Q: What is the target, and where is its site?

A: It is spore-associated protein A from Actinomycetes. The site is a patch of beta strands and adjoining loops.

Q: The target sequence is: MKLMNKLGRTAASLAVVAAATTGVTVSGVGTASAGAYGCAGSEVSGSPRAFYGEGDYLNTVVAYVHTYWDGTNNCEVAVKQVFAGQSTRTAITLYTNWGEKTDSDYYSWYAGPVVVKGVGSCVWEEVDMWDDNGREIAQSFNGDKHNCG

The starting binder, an antibody Fv, is: VH: DVQLQESGPSLVKPSQTLSLTCSVTGDSVDRGSWSWIRKFPGNRLEYMGYVDYDGDTHYNPSLKSRISITRDTSKNQYYLDLNSVTTEDTATYYCANLFGEYWGQGTLVTVSA VL: DIVLTQSPATLSVTPGNSVSLSCRASQSVGYRLHWYQQKSHESPRLLIKFASERDSGIPSRFSGSGSGTDFTLSINSVETEDFGMYFCQQSGTDNRTFGGGTKLEIK

How should I read the predictions?

A: All structures and binding outcomes here are computed, not measured. H: and L: mark the antibody's heavy and light chains, each numbered sequentially, and residues without a prefix are the target's. Each mutant is compared with the baseline, the best design so far. The starting design has no reliable placement on the target.

Q: What happens with isoleucine in place of L:Phe50, in CDR-L2?

A: Predicted affinity falls. A flat aromatic ring gives way to a smaller, branched side chain, which may offer less packing surface, but neither version docks convincingly enough to tell.

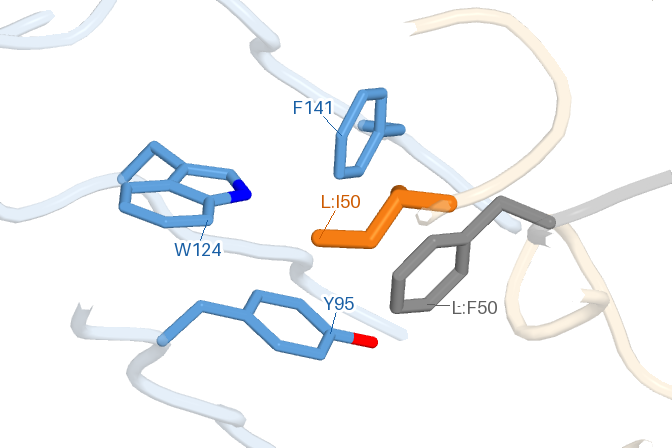
Isoleucine (orange) in place of L:Phe50 (gray), with the target's Tyr95, Trp124 and Phe141 in blue. Dashes in these pictures mark polar contacts in a single prediction; some don't hold up in repeat predictions, and the text doesn't count them.

Q: How about valine in place of H:Gly32 with tryptophan in place of H:Asp52?

A: The modelled interface deteriorates. The pair adds hydrophobic bulk to CDR-H1 and CDR-H2 without settling the pose, and neither substitution can be blamed separately.

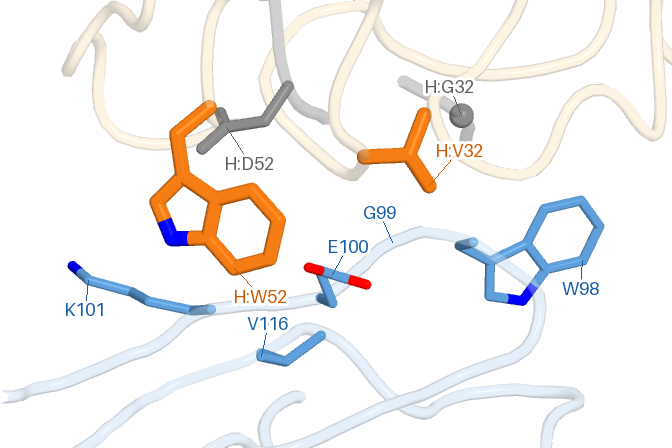
Valine in place of H:Gly32 and tryptophan in place of H:Asp52, with the target's Trp98, Lys101 and Val116.

Q: And lysine in place of H:Asp52?

A: Predicted affinity falls. This reverses a charge in CDR-H2, but there are no dependable contacts, before or after, to explain the result.

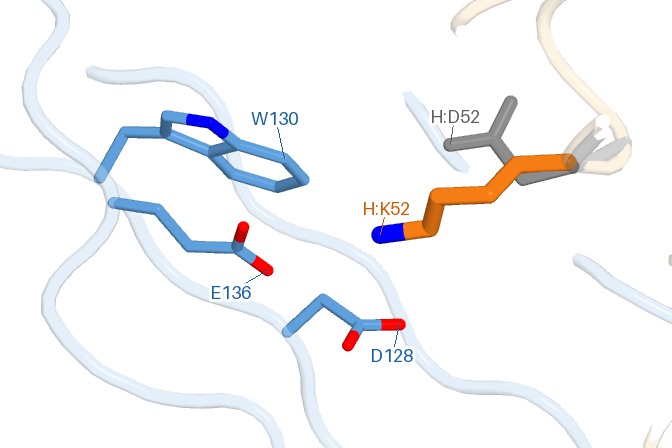
Lysine in place of H:Asp52, with the old binder overlaid on the new pose and the target's Asp128, Trp130 and Glu136.

Q: What does aspartate in place of L:Tyr31 do?

A: The modelled interface deteriorates. CDR-L1 trades a broad ring for a short acid that is costly to bury. That could matter, although the placement remains uncertain.

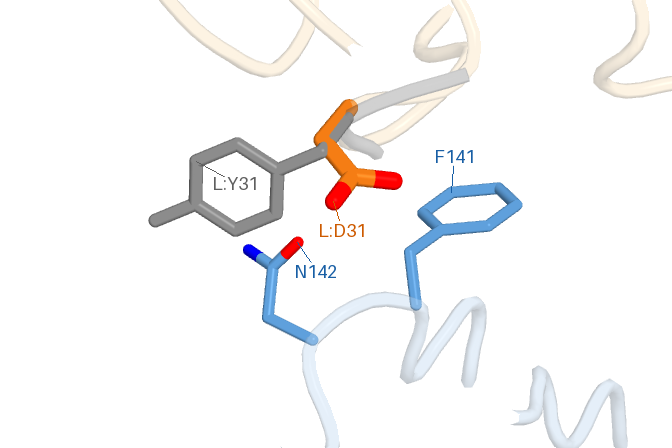
Aspartate in place of L:Tyr31, with the old binder overlaid on the new pose and the target's Phe141 and Asn142.

Q: What about arginine in place of H:Ser33, in CDR-H1?

A: Here predicted affinity falls. A small polar side chain becomes long and positively charged, and the antibody still has no well-defined position.

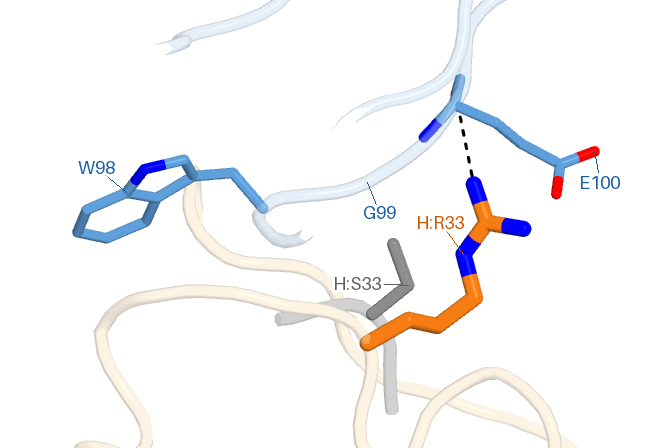
Arginine in place of H:Ser33, with the target's Trp98, Gly99 and Glu100.

Q: And tyrosine in place of that same H:Ser33?

A: Again the modelled interface deteriorates, with the pose unresolved. Arginine and tyrosine differ in chemistry but are both large, so this position may prefer a small residue.

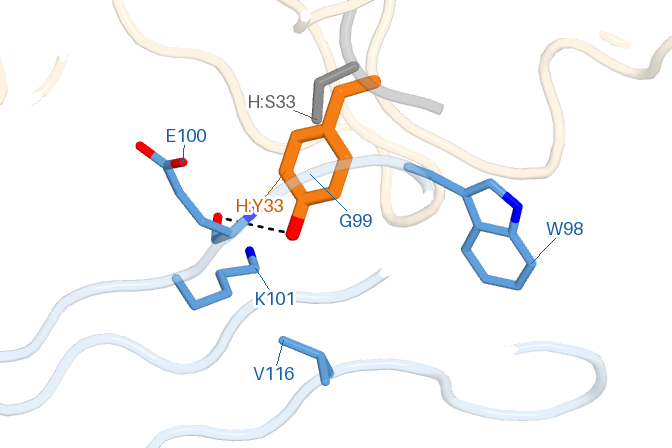
Tyrosine in place of H:Ser33, with the target's Trp98, Glu100 and Lys101.

Q: What comes of tryptophan in place of H:Asp52 together with phenylalanine in place of H:Leu98?

A: Predicted affinity rises sharply, and this mutant becomes the baseline. A credible pose emerges, with H:Trp52 lying against the target's Gly99, Glu100, Lys101 and Val116, and H:Phe98, in CDR-H3, against Gly99 and Glu100. Glycine leaves the strand's backbone accessible, which plausibly suits flat rings. Since the substitutions arrive together, this comparison credits neither alone.

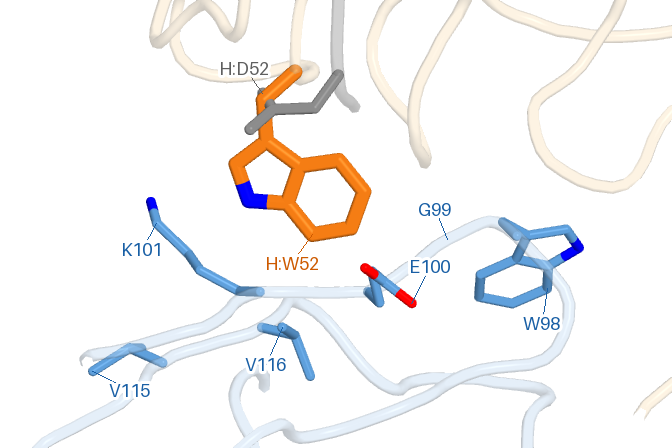
Tryptophan in place of H:Asp52, with the target's Gly99, Glu100, Lys101 and Val116.

Q: On that baseline, what about glycine in place of L:Thr93?

A: The modelled interface improves, so the glycine is kept. The threonine, in CDR-L3, only grazes the target's Arg89, Ala91, Thr102, Asp128 and Trp130, and glycine makes no persistent contact. No new interaction explains the gain; perhaps the loop sits more easily with a flexible backbone and no branched side chain.

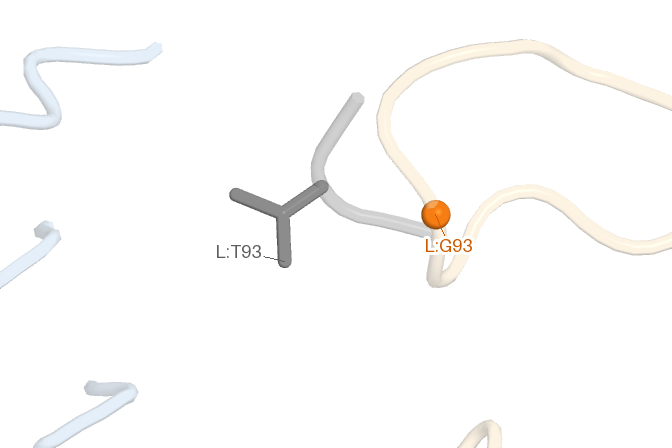
Glycine in place of L:Thr93, with the old binder overlaid on the new pose and no target residue near enough to draw.

Q: Next door, what does tyrosine in place of L:Gly92 do?

A: Predicted affinity rises, and the tyrosine joins the baseline. Where glycine has no lasting contact, tyrosine hydrogen-bonds to the target's Glu136 and rests against Gln139. A ring tipped with a hydroxyl seems well matched to this polar patch. Meanwhile L:Arg32 gains a salt bridge with Glu100 and loses a hydrogen bond to the target's Thr93, so some of the effect may be indirect.

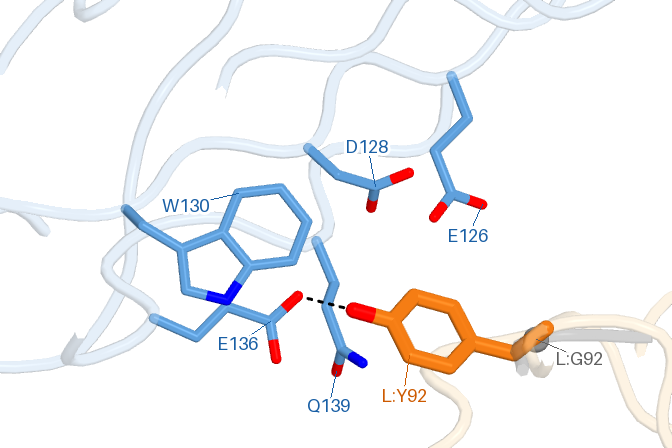
Tyrosine in place of L:Gly92, with the target's Trp130, Glu136 and Gln139.

Q: What if aspartate goes back in place of H:Trp52?

A: Predicted affinity holds about steady, and the baseline keeps tryptophan. Packing against the target's Trp98, Gly99, Lys101 and Val116 is exchanged for a salt bridge with Lys101. Elsewhere, H:Ser33 gains a hydrogen bond to the Trp98 backbone, H:Tyr53 meets Lys101 and H:Phe99 meets Trp124. H:Tyr53 loses its hydrogen bond to the Lys117 backbone, and L:Arg32 its bridge to Glu100.

These trades appear to cancel. Tryptophan is thus dispensable here, which suggests that H:Phe98 matters more in the earlier pair, although the light chain has changed since.

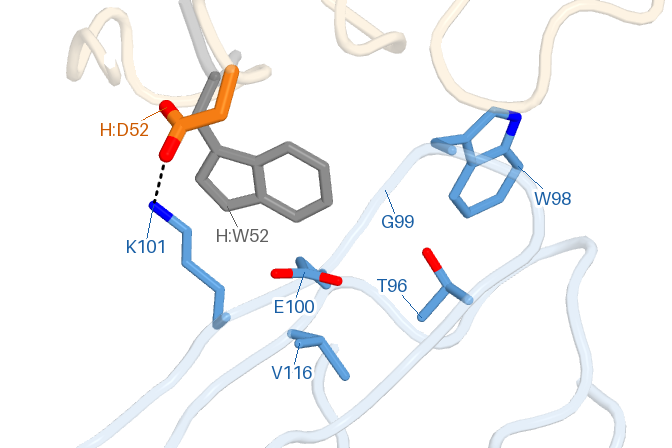
Aspartate in place of H:Trp52, with the target's Trp98, Gly99, Lys101 and Val116.

Q: How does tryptophan in place of L:Arg32 fare?

A: The modelled interface deteriorates severely. From CDR-L1, arginine forms salt bridges with the target's Glu100, Glu126 and Asp128, lies against Glu126 and hydrogen-bonds to Tyr95. With tryptophan, the antibody can no longer be placed reliably. The likely reason is that this acidic cluster needs a positive partner, which a bulky neutral ring cannot supply.

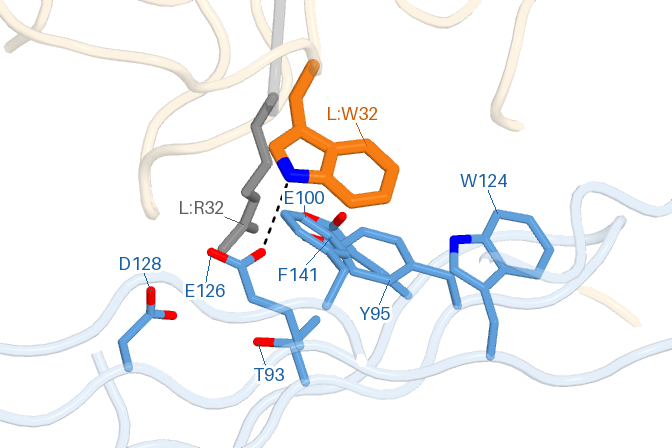
Tryptophan in place of L:Arg32, with the target's Tyr95, Glu100, Glu126 and Asp128.

Q: And glutamate in place of H:Phe99, in CDR-H3?

A: Predicted affinity falls. Phenylalanine sits against the target's Asn97, whereas glutamate merely brushes Thr96 and Asn97. H:Trp52 picks up contact with Glu100 and L:Arg32 a hydrogen bond to Thr93, but that arginine loses its Glu100 bridge and its packing with Glu126. Lost ring contact and an extra negative charge near an acidic surface may both contribute.

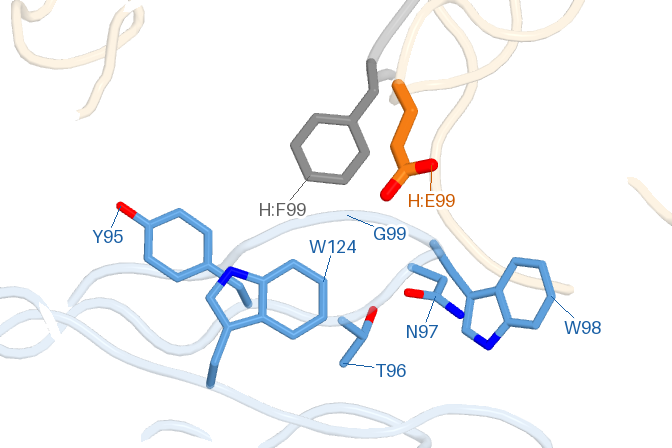
Glutamate in place of H:Phe99, with the target's Thr96, Asn97 and Trp124.

Q: What follows from phenylalanine in place of L:Gly30?

A: Predicted affinity falls steeply. This CDR-L1 glycine hydrogen-bonds through its backbone to the target's Gln139. Phenylalanine gives up that bond and presses against Glu126, Gln139, Ser140 and Phe141. Both L:Tyr31 and L:Phe50 lose their hold on Phe141, and L:Arg32 its packing with Glu126.

New contacts of H:Trp52 with Glu100 and H:Phe99 with Gly99, plus a hydrogen bond from L:Tyr92 to Gln139, do not compensate. The added ring seems to crowd out better-placed neighbours.

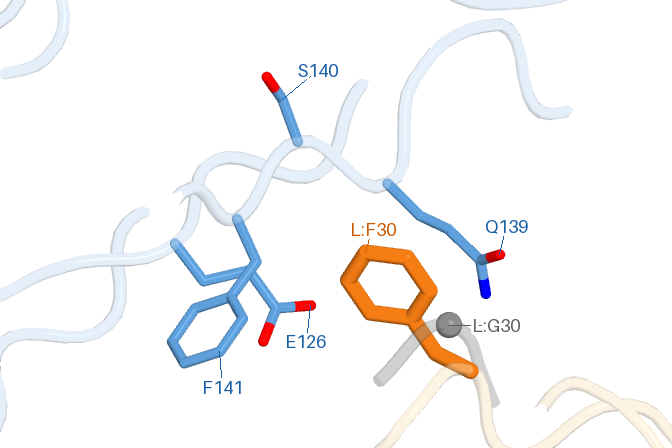
Phenylalanine in place of L:Gly30, with the target's Glu126, Gln139, Ser140 and Phe141.

Q: What about tyrosine in place of H:Glu101?

A: The modelled interface deteriorates. Either residue at this CDR-H3 position only skims the target's Asn97, and H:Phe99 gains contact with Gly99. The contacts do not account for the decline.

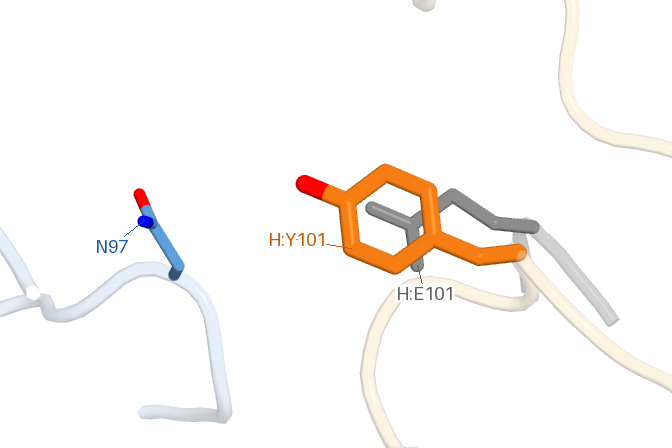
Tyrosine in place of H:Glu101, with the target's Asn97.

Q: And leucine in place of H:Phe98, with tyrosine in place of H:Phe99?

A: With this pair, predicted affinity falls. Leucine still covers the target's Gly99 and Glu100, while tyrosine swaps packing against Asn97 for a hydrogen bond to Glu100. H:Trp52 gains contact with Glu100, and L:Arg32 loses its packing with Glu126. Leucine may fit the strand less well than a ring, or the new hydrogen bond may not repay the lost packing; the effects cannot be separated.

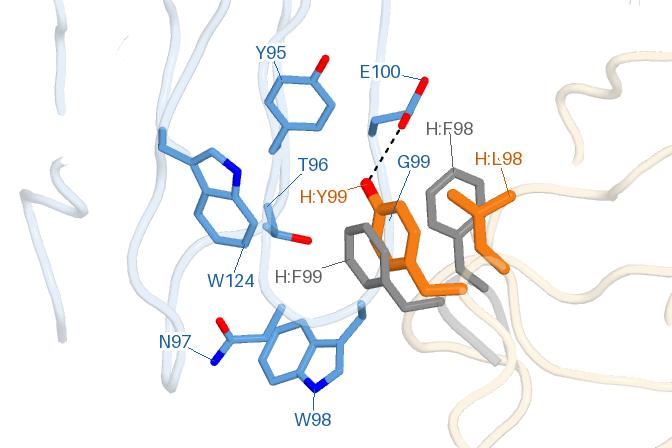
Leucine in place of H:Phe98 and tyrosine in place of H:Phe99, with the target's Asn97, Gly99 and Glu100.

Q: What happens with arginine in place of H:Gly32 and lysine in place of H:Tyr53?

A: The modelled interface deteriorates greatly. In the baseline, the glycine lightly touches the target's Trp98, while the CDR-H2 tyrosine lies along Lys117 and hydrogen-bonds to its backbone. The mutant has no trustworthy pose. Crowding in CDR-H1, loss of the tyrosine's contacts and repulsion from Lys117 are all possible causes.

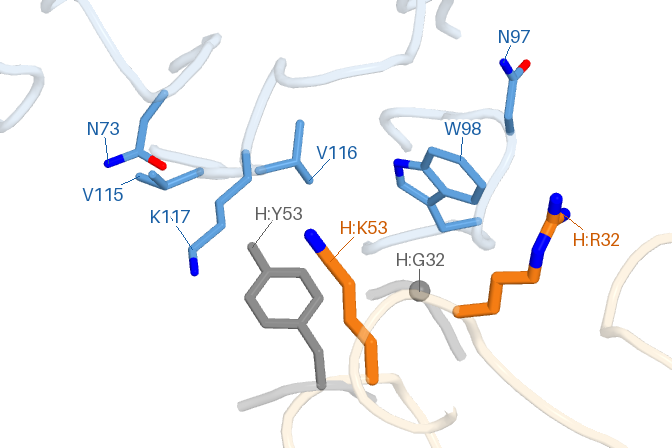
Arginine in place of H:Gly32 and lysine in place of H:Tyr53, with the target's Trp98, Val116 and Lys117.

Q: Which design is best overall?

A: It carries tryptophan in place of H:Asp52, phenylalanine in place of H:Leu98, tyrosine in place of L:Gly92 and glycine in place of L:Thr93. Its predicted affinity is far above that of the start, and its interface is confidently modelled.

Its sequence is: VH: DVQLQESGPSLVKPSQTLSLTCSVTGDSVDRGSWSWIRKFPGNRLEYMGYVWYDGDTHYNPSLKSRISITRDTSKNQYYLDLNSVTTEDTATYYCANFFGEYWGQGTLVTVSA VL: DIVLTQSPATLSVTPGNSVSLSCRASQSVGYRLHWYQQKSHESPRLLIKFASERDSGIPSRFSGSGSGTDFTLSINSVETEDFGMYFCQQSYGDNRTFGGGTKLEIK

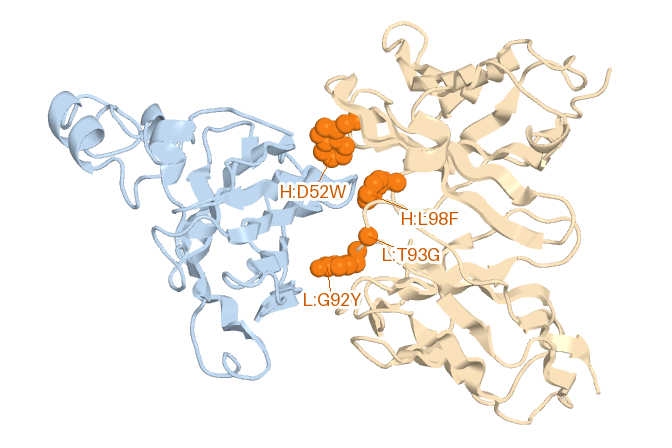
The whole final complex, with the target pale blue, the binder pale orange and side chains that differ from the start as orange spheres.

Q: So what does this target want from a binder?

A: The predictions favor charges matched to each patch. L:Arg32 faces the target's acidic Glu100, Glu126 and Asp128, with L:Arg96 also bridging to Glu100. Acids answer the target's lysines: H:Asp54 and H:Asp56 at Lys101, and L:Glu53 at Lys145. Of these, only L:Arg32 is tested by substitution.

They also favor aromatic rings in particular places: H:Phe98 over Gly99 and Glu100, H:Phe99 at Asn97, H:Tyr53 along Lys117, L:Tyr31 on Phe141, and L:Phe50 among Tyr95, Trp124 and Phe141. L:Tyr92 adds both packing and a hydrogen bond to Glu136. At H:52, tryptophan and aspartate do about equally well.

Small residues appear to suit L:30 and H:33, whose backbones hydrogen-bond to the target, as well as L:93 and possibly H:32, which changes only in pairs. The predictions argue against adding bulk there, removing the positive charge at L:32, or trading the rings at L:31 and H:99 for acids. A new contact seems worthwhile only when it leaves the important neighbouring ones intact.